# Mutating an antibody Fv against an ArsR/SmtB family regulator

The target is a bacterial transcription factor of the ArsR/SmtB metalloregulator family. The antibody Fv sits on a largely helical surface bordered by strands and loops.

Target sequence: METITLHHSAPQAVSLLKAMANERRLLILCYLLEGELSVGTMSDRLELSQSALSQHLAWLRRDGLVATRKESQTVFYRLRSQEVKSMIQLLQQMYC

Starting Fv: VH: EVQLQESGPGLVKPGGSLSLSCAASGFTFFTAYMSWVRQTPERGLEWVAYINGRGTPEYAPSTVKGRFTVSRDNAKNTLYLQMNSLTSEDTAVYYCAAESTDVAAAFAYWGQGTLVTVSS VL: DIQMTQSPASLSASVGDRVTITCRASENVYGLLAWYQQKPGKSPKLLVYNAKNKAEGVPSRFSGSGSGTDFSLTISSLQPEDFATYYCQHYGADTLTFGSGTKLEIK

This is the structural model for those sequences.
């Protein structure tokens, strides 16, 4: 690795931006800024079926943007990292 | 045309190590989510490990006891699996698999598989 | 981990038959379920994803159905090339689990 950190990290940054480059996934991440949410709660707020929502959540989970916690039969999602939170907060301030 | 080709078969003694590789072509590798899946007649198909385009891994709990490491080289379009402290339970056919760009964790593309034998 | 119970373990049928293979998850997988076909000596081939969506190039005789914890793969008119082992797989949680397989044999 040489002198400019951003140039060496560009593929990682592009991959993260691509994971977020979907209107539904971006809205999911925005809702999760408030804290953990269940699939049912997010489904209601986004007006998506739980199946459709879960397809987006699977992408976010496998890309490492969200983490899960299970309580009985309910799965809760939260933002996985501070860098994801910070980026979503910036977008929220700019466009919301 | 998507192609995934695992390294050739391996024979290793218990306690030994082996590194598998998978050469990929026909798709944009650095954004693809990649997995290793293994198979035996007794246990069927078993997911081993996954790695996203950024190189962040996830492991099946039974294999994550510090023995296996998945990695990728996006410049060489190659997926790797380092396997240490091998036992006879690790004998299996190992598949390289790629997820569809439209569906997380559904394995749209598979290699031909490579046999790993752990035996005295 | 989410357990996948696949049934039957084996099934004998004739060309032209309609067959149904089932898969039950121990917990809700939110429709995040795939079906694979595997012939002896070959790698698995994706047939269905998200419970109901056929993969590219899969014949129309294959269909997936189900929701929640109960899922089915149906072959409406069995062809000679359909004799294989079929696996379900969920991706509704952090870990991925396959069913034990259903071997479909010629009667």
């Amino acid at each position: 690795m040489e002198t400019i950190t951003l140039h060496h990290s560009a593929p990682q940054a592009v991959s993260l931006l691509k994971a977020m480059a979907n209107e539904r996934r971006l809205l999911i991440l925005c809702y999760l800024l408030e804290g953990e949410l269940s699939v049912g709660t997010m489904s209601d707020r986004l007006e998506l079926s739980q199946s459709a929502l879960s397809q987006h959540l699977a992408w976010l989970r496998r890309d490492g943007l969200v983490a899960t916690r299970k309580e009985s039969q309910t799965v809760f999602y939260r933002l996985r990292s501070q860098e994801v939170k910070s980026m979503i907060q910036l977008l929220q301030q700019m466009y919301c | 045309e998507v192609q995934l080709q695992e390294s050739g078969p391996g024979l290793v003694k218990p306690g030994g190590s082996l590194s598998l590789s998978c050469a990929a072509s026909g798709f944009t590798f650095f954004t693809a989510y990649m997995s290793w899946v293994r198979q035996t007649p007794e246990r069927g198909l078993e997911w081993v490990a996954y790695i996203n385009g950024r190189g962040t891994p996830e492991y099946a709990p039974s294999t994550v006891k510090g023995r296996f490491t998945v990695s990728r080289d996006n410049a060489k379009n190659t997926l790797y699996l380092q396997m240490n402290s091998l036992t006879s339970e690790d004998t299996a056919v190992y598949y390289c698999a790629a997820e569809s760009t439209d569906v997380a964790a559904a394995f749209a593309y598979w290699g031909q598989g490579t046999l790993v034998t752990v035996s005295s | 981990d989410i357990q996948m119970t696949q049934s039957p373990a084996s099934l004998s049928a004739s060309v032209g038959d309609r067959v149904t293979i089932t898969c039950r998850a121990s917990e809700n997988v939110y429709g995040l379920l795939a079906w694979y076909q595997q012939k002896p000596g070959k790698s698995p081939k994706l047939l269905v994803y998200n419970a109901k969506n056929k993969a590219e190039g899969v014949p129309s005789r294959f269909s997936g159905s189900g929701s929640g914890t109960d899922f089915s793969l149906t072959i409406s008119s069995l062809q000679p090339e359909d004799f294989a082992t079929y696996y379900c797989q969920h991706y509704g949680a952090d870990t991925l689990t396959f069913g034990s397989g259903t071997k479909l044999e010629i009667k």

Every structure described here, and every gain, loss or lack of change, is computed rather than measured. HC and LC mark the antibody's heavy and light chains, each numbered sequentially rather than by an antibody scheme.

At the start, the heavy chain covers target Ala58, Trp59, Arg62 and Asp63 and reaches Gln12 and Ser15. The light chain meets target Val39, Ser54, Gln55, Arg61, Thr68 and Lys70. Each candidate is made from, and compared with, the best design so far, called the parent sequence.

## 1. HC positions 104 and 105

HC Ala104→Pro with HC Ala105→Phe is expected to give a stronger binder. The proline keeps alanine's contacts with target Ala58 and Trp59 and adds Arg62. The phenylalanine spreads across target Ala58, Arg61 and Arg62, where alanine meets only Arg62.

Arginine's aliphatic stem and flat tip both suit a ring, so fuller packing probably helps, though neither mutation is tested alone. Elsewhere, HC Thr31 gains contacts with target Ser15 and Arg62, while HC Tyr33 lets go of target Asp63. This candidate becomes the parent sequence.

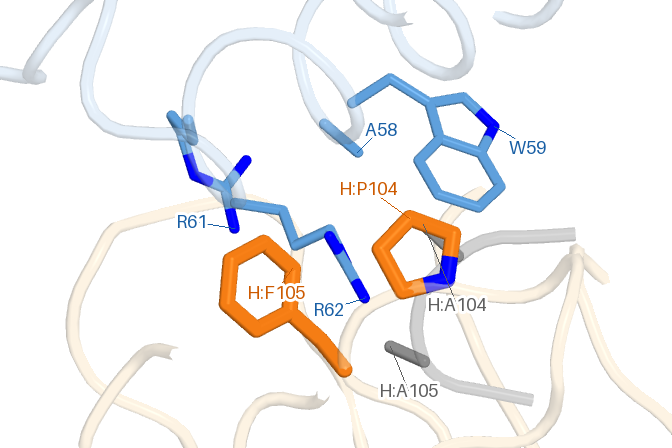
HC Ala104→Pro and Ala105→Phe beside target Ala58, Trp59, Arg61 and Arg62, with old side chains gray, new ones orange and target residues blue. Dashes in these pictures mark polar contacts in a single prediction; the text follows the consensus of the predictions, so the two can differ.

## 2. HC position 56 and LC position 91

HC Thr56→Gly with LC Tyr91→Arg is far inferior by the score. In the parent sequence, the threonine only grazes target Arg80, and the tyrosine's backbone hydrogen-bonds to target Arg61. A new arginine might repel Arg61, but the complex cannot be modelled reliably enough to check.

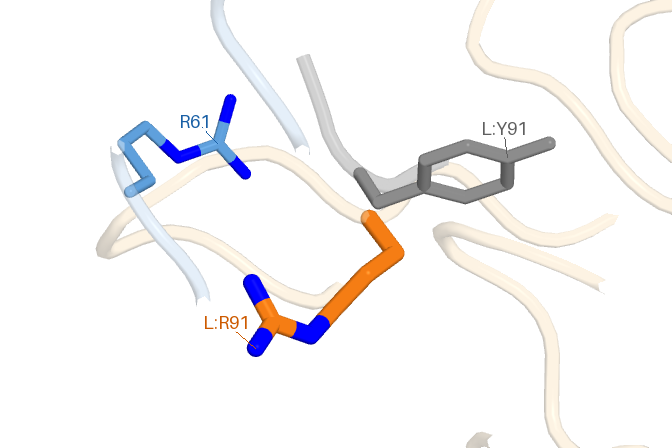
LC Tyr91→Arg near target Arg61, overlaid on the parent's pose.

## 3. HC position 105 and LC position 92

With HC Phe105→Ser and LC Gly92→Leu, the Fv is expected to be a weaker binder. Serine gives up the ring's packing against target Ala58, Arg61 and Arg62, while leucine only brushes target Val75 and Tyr77. The lost packing is a likely cause, and HC Thr31 also loses its newly gained contacts.

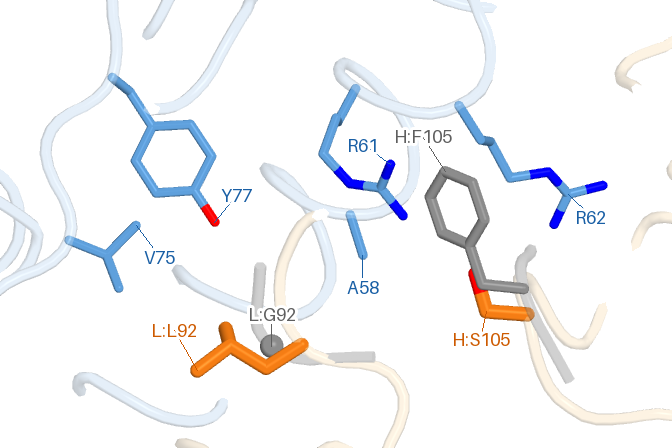
HC Phe105→Ser and LC Gly92→Leu with target Ala58, Arg61, Arg62, Val75 and Tyr77.

## 4. HC positions 30 and 54 and LC position 91

Combining HC Phe30→Val, HC Arg54→Phe and LC Tyr91→Leu is expected to make a much weaker binder. In the parent sequence, HC Phe30 rests on target Pro11, and HC Arg54 meets target Gln12 and hydrogen-bonds to the Asp63 backbone. A phenylalanine side chain cannot donate that bond, but without a dependable structure the cause stays open.

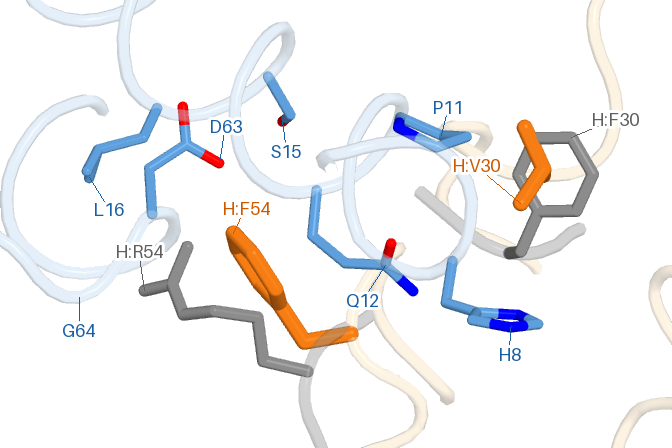
HC Arg54→Phe and Phe30→Val near target Pro11, Gln12 and Asp63.

## 5. HC positions 54 and 105

The candidate carrying HC Arg54→Asn and HC Phe105→Gln is greatly inferior by the score. Its placement is uncertain. Asparagine may be too short to reach the backbone of target Asp63, and polar glutamine probably replaces the ring poorly against target Ala58, Arg61 and Arg62.

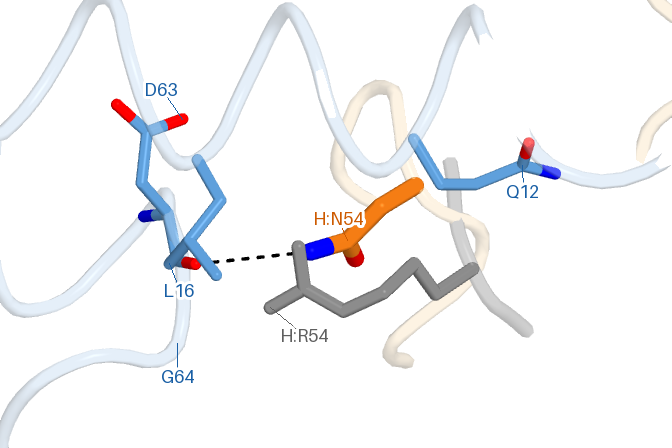
HC Arg54→Asn with target Gln12, Leu16, Asp63 and Gly64.

## 6. HC positions 54 and 104

Pairing HC Arg54→Asn with HC Pro104→Met is expected to yield a far weaker binder, and no trustworthy complex emerges. Flexible methionine may lose the compact fit of proline against target Ala58, Trp59 and Arg62. However, the asparagine shared with candidate 5 could account for both results.

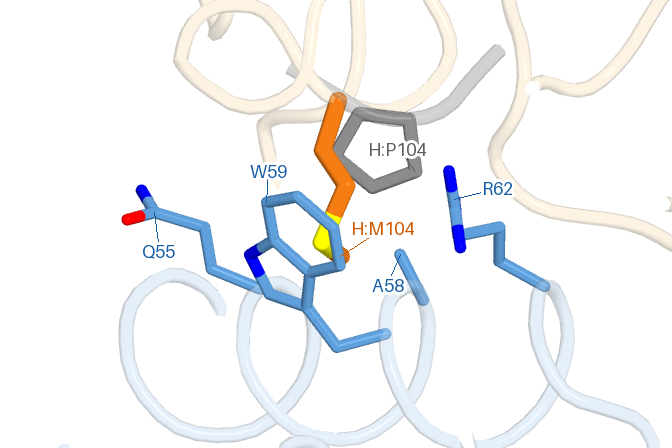
HC Pro104→Met on the parent's pose, beside target Gln55, Ala58, Trp59 and Arg62.

## 7. HC position 30 and LC position 91

HC Phe30→Trp plus LC Tyr91→Leu is far inferior by the score, with no reliable pose. Tryptophan might crowd target Pro11. Leucine could in principle keep the tyrosine's backbone bond to target Arg61, so the parent's contacts do not settle the cause.

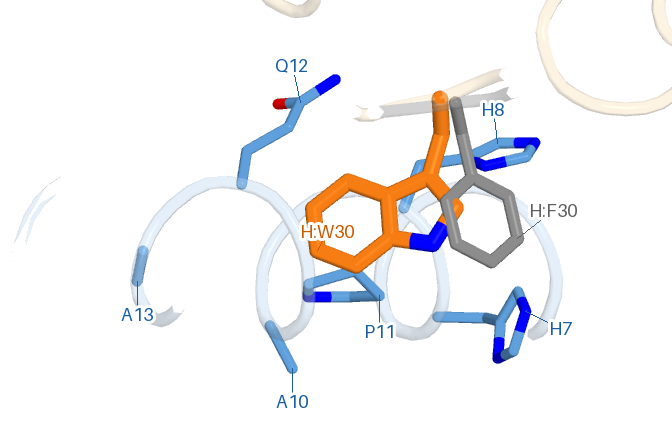
HC Phe30→Trp on the parent's pose, near target His8, Pro11 and Gln12.

## 8. HC positions 32 and 99

HC Ala32→Trp and HC Glu99→Tyr together are expected to produce a much weaker binder. The glutamate forms a salt bridge with target Arg62, which the alanine scarcely reaches. The new geometry is unresolved, but removing the negative charge while adding bulky rings plausibly disrupts the fit around that arginine.

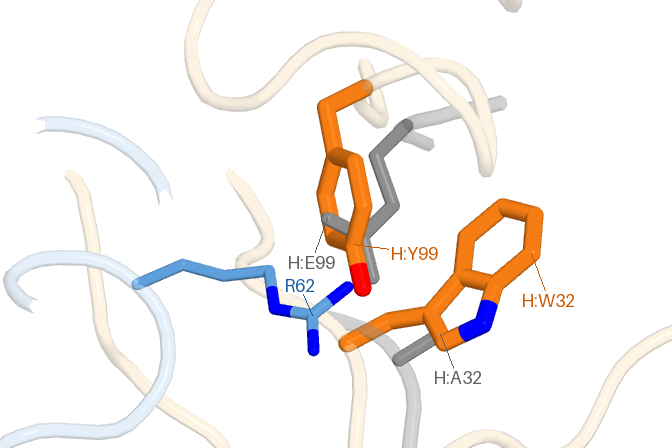
HC Glu99→Tyr and Ala32→Trp around target Arg62.

## 9. HC position 105 and LC position 50

With HC Phe105→Ser and LC Asn50→Lys, the candidate is inferior by the score, and by a wide margin. It cannot be placed with confidence. Serine again removes the ring from target Ala58, Arg61 and Arg62, and long, charged lysine may fit poorly where asparagine lies against target Gln55.

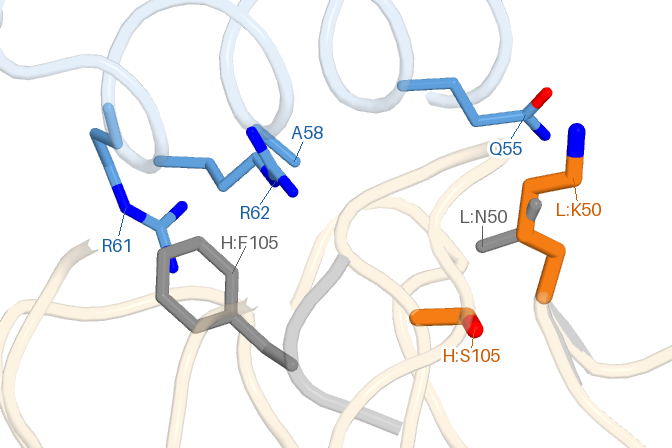
HC Phe105→Ser and LC Asn50→Lys on the parent's pose, with target Gln55, Ala58, Arg61 and Arg62.

## 10. HC position 103 and LC positions 30 and 92

The Fv with HC Val103→Ile, LC Tyr30→Asn and LC Gly92→Glu is expected to be a weaker binder. Glutamate gains a salt bridge to target Arg61 and a hydrogen bond to Tyr77, while isoleucine makes no lasting contact. The tyrosine covers target Val39, Gln50, Ser54 and Val75, of which asparagine keeps only Gln50. The new polar bonds apparently fail to repay that lost surface.

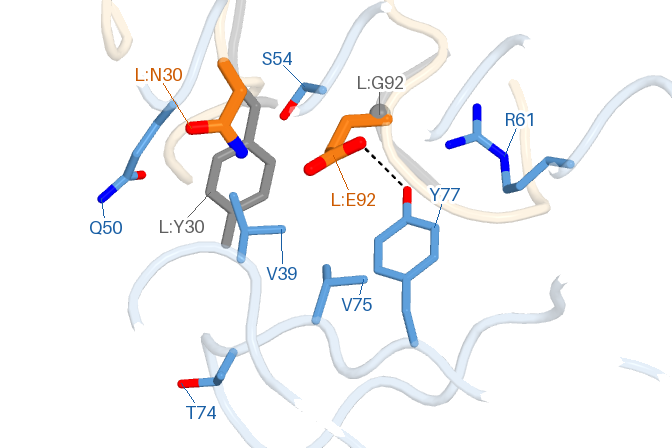
LC Tyr30→Asn and Gly92→Glu with target Val39, Gln50, Ser54, Arg61, Val75 and Tyr77.

## 11. LC positions 30, 91 and 94

LC Tyr30→Glu, Tyr91→Phe and Asp94→Leu make a candidate far inferior by the score, with no credible pose. In the parent sequence, LC Asp94 forms a salt bridge with target Arg61 and hydrogen-bonds to Thr68. Leucine's side chain can do neither, and the loss of LC Tyr30 packing probably adds to the cost.

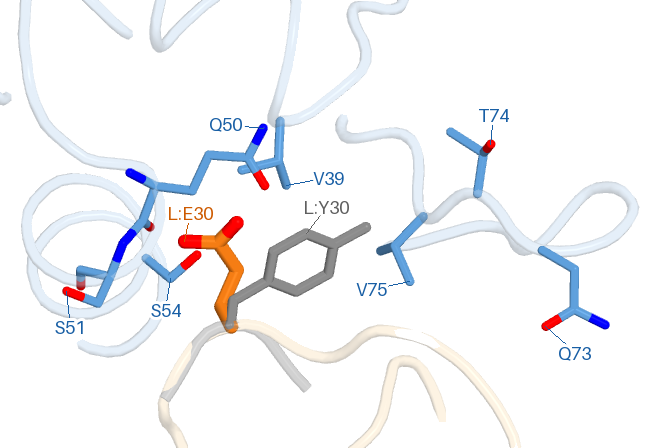
LC Tyr30→Glu on the parent's pose, near target Val39, Gln50, Ser54 and Val75.

## 12. HC positions 31 and 32

HC Thr31→Met with HC Ala32→Ser is expected to give a weaker binder. Methionine keeps the backbone bond to target Arg62 but trades threonine's contacts with Pro11 and Ser15 for Lys18. Serine, like alanine, hardly engages target Arg62. Compact threonine may simply fit this surface better.

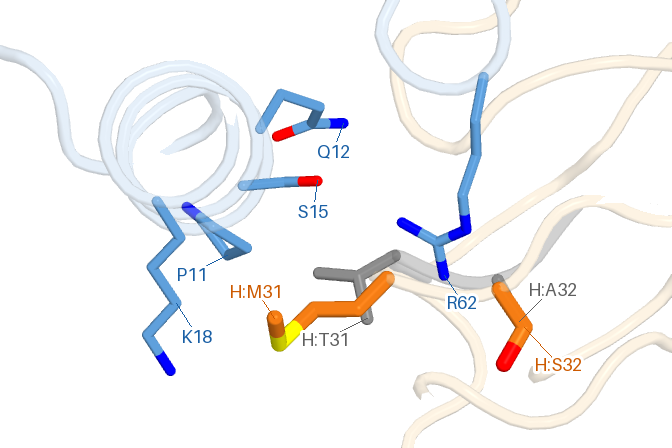
HC Thr31→Met and Ala32→Ser with target Pro11, Ser15, Lys18 and Arg62.

## 13. LC positions 30 and 91

The combination of LC Tyr30→His and LC Tyr91→Thr is inferior by the score. Histidine hydrogen-bonds to target Ser51 and, through its backbone, to Gln55, but leaves Val39, Gln50 and Val75. Threonine loses the backbone bond to target Arg61. The Fv also shifts, and HC Pro104 parts from target Ala58, so the cost may be spread across both chains.

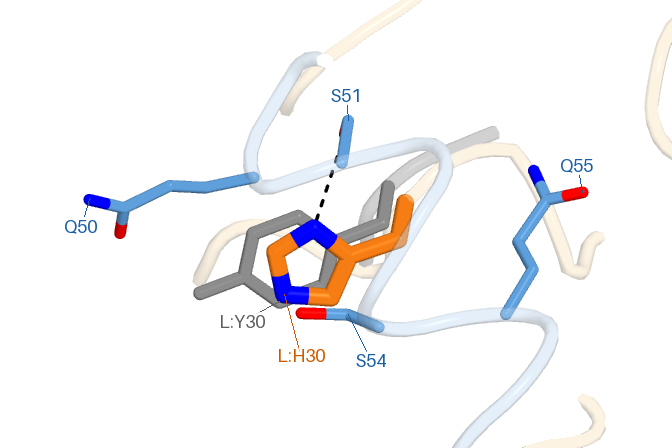
LC Tyr30→His with target Gln50, Ser51, Ser54 and Gln55, the parent overlaid on the new pose.

## 14. HC positions 102 and 105 and LC position 27

HC Asp102→Glu, HC Phe105→Tyr and LC Glu27→Ser leave the candidate about level by the score. Tyrosine preserves the ring's packing and adds a hydrogen bond to the backbone of target Arg62. Serine loses the salt bridge to target Lys70, and either acid at HC 102 merely skims target Trp59. Gain and loss may cancel, or both may be small. The parent sequence stays.

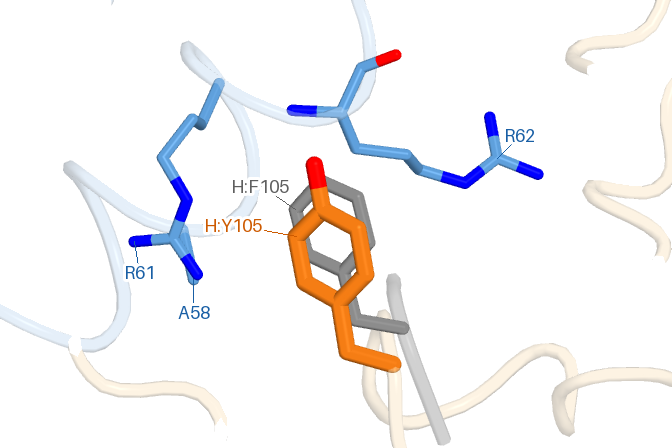
HC Phe105→Tyr beside target Ala58, Arg61 and Arg62.

## 15. HC position 31 and LC position 30

With HC Thr31→Ser and LC Tyr30→Lys, a much weaker binder is expected. No convincing complex is predicted. Serine lacks a methyl group that may help against target Pro11 and Ser15, and lysine probably cannot match a broad ring over target Val39 and Val75.

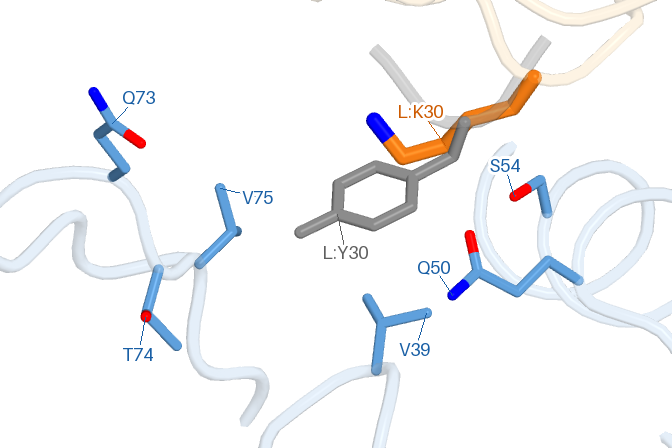
LC Tyr30→Lys near target Val39, Gln50, Ser54 and Val75.

## 16. HC position 54 and LC position 30

HC Arg54→Asp alongside LC Tyr30→Ser is inferior by the score. Aspartate still touches target Gln12 but loses the bond to the Asp63 backbone. Serine hydrogen-bonds to target Ser54 while surrendering the tyrosine's wider packing. Either loss could explain the decline.

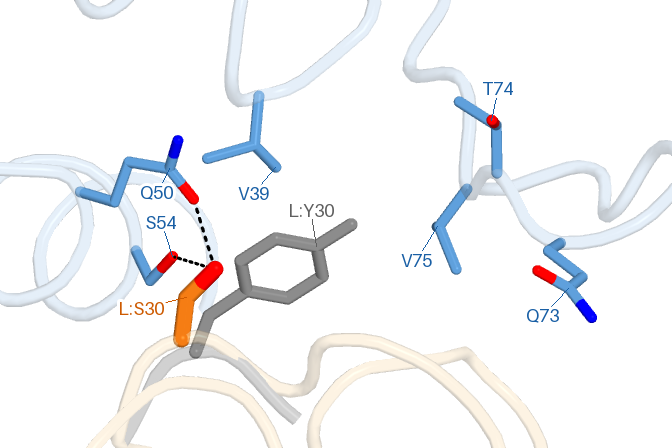
LC Tyr30→Ser near target Val39, Gln50, Ser54 and Val75.

## 17. HC position 99 and LC position 93

HC Glu99→Asp with LC Ala93→Thr is superior by the score. The shorter aspartate gives up packing against target Arg62 but retains the salt bridge. Threonine keeps the backbone bond to target Arg61 and newly rests against Val75. That added nonpolar contact may help, although the mutations are not separated. Both enter the parent sequence.

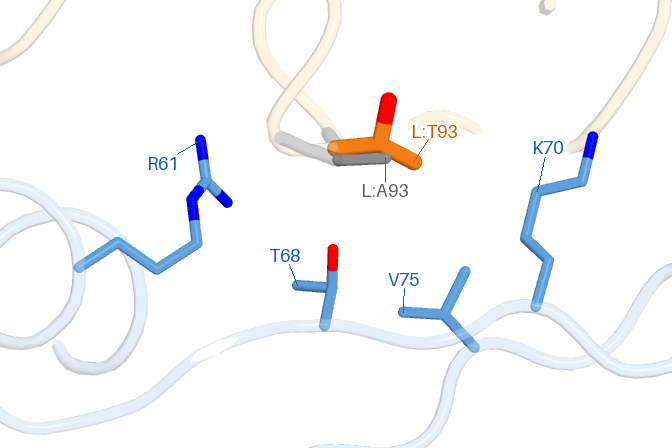
LC Ala93→Thr with target Arg61, Thr68, Lys70 and Val75.

## 18. HC positions 30, 33 and 53

The Fv with HC Phe30→Ser, Tyr33→Leu and Gly53→Lys is expected to be a stronger binder. Where glycine only brushes target Gln12, lysine lies against Asp63 and forms a salt bridge with it. Leucine maintains tyrosine's contact with target Arg62, whose backbone gains a hydrogen bond from HC Asn52.

Serine abandons target Pro11, and HC Arg54 leaves target Gln12. The new charge pair plausibly outweighs these losses, though credit belongs to the set. All three mutations are kept.

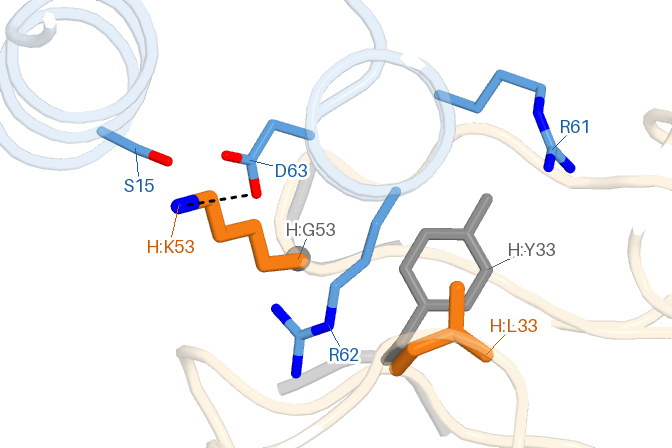
HC Tyr33→Leu and Gly53→Lys with target Ser15, Arg61, Arg62 and Asp63.

## The resulting design and what the target favors

Candidate 18 is the best overall and is expected to be a far stronger binder than the starting Fv. It carries HC Phe30→Ser, Tyr33→Leu, Gly53→Lys, Glu99→Asp, Ala104→Pro and Ala105→Phe, plus LC Ala93→Thr.

Final Fv: VH: EVQLQESGPGLVKPGGSLSLSCAASGFTFSTALMSWVRQTPERGLEWVAYINKRGTPEYAPSTVKGRFTVSRDNAKNTLYLQMNSLTSEDTAVYYCAADSTDVPFAFAYWGQGTLVTVSS VL: DIQMTQSPASLSASVGDRVTITCRASENVYGLLAWYQQKPGKSPKLLVYNAKNKAEGVPSRFSGSGSGTDFSLTISSLQPEDFATYYCQHYGTDTLTFGSGTKLEIK

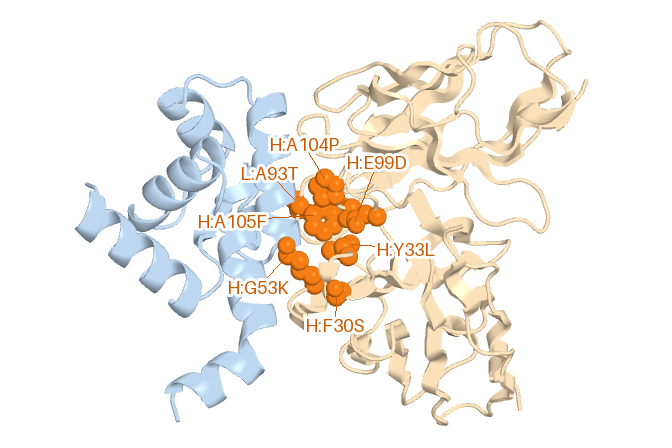
The final complex, with the target pale blue, the Fv pale orange and side chains that differ from the start as orange spheres.

The predictions favor a binder that surrounds target Arg61, Arg62 and Asp63 with opposite charges, supplied respectively by LC Asp94, an acid at HC 99 and HC Lys53. Backbone hydrogen bonds reinforce these, joining LC 91 and 93 to target Arg61 and HC 31 to target Arg62.

They also favor close packing: proline at HC 104 against target Ala58 and Trp59, an aromatic ring at HC 105 over the arginines, tyrosine at LC 30 across target Val39, Gln50, Ser54 and Val75, and threonine at LC 93 beside that last valine. HC 30 and 33 need not be aromatic.

The predictions disfavor candidates that exchange the ring at HC 105 for serine or glutamine, replace LC Tyr30, or remove the acids facing target Arg61 and Arg62. Every candidate that mutates HC Thr31, HC Arg54 or LC Tyr91 also fares worse, although HC Arg54 is not among the final design's main contacts. Because each mutation comes with others, these preferences are inferences, firmest where the pattern repeats.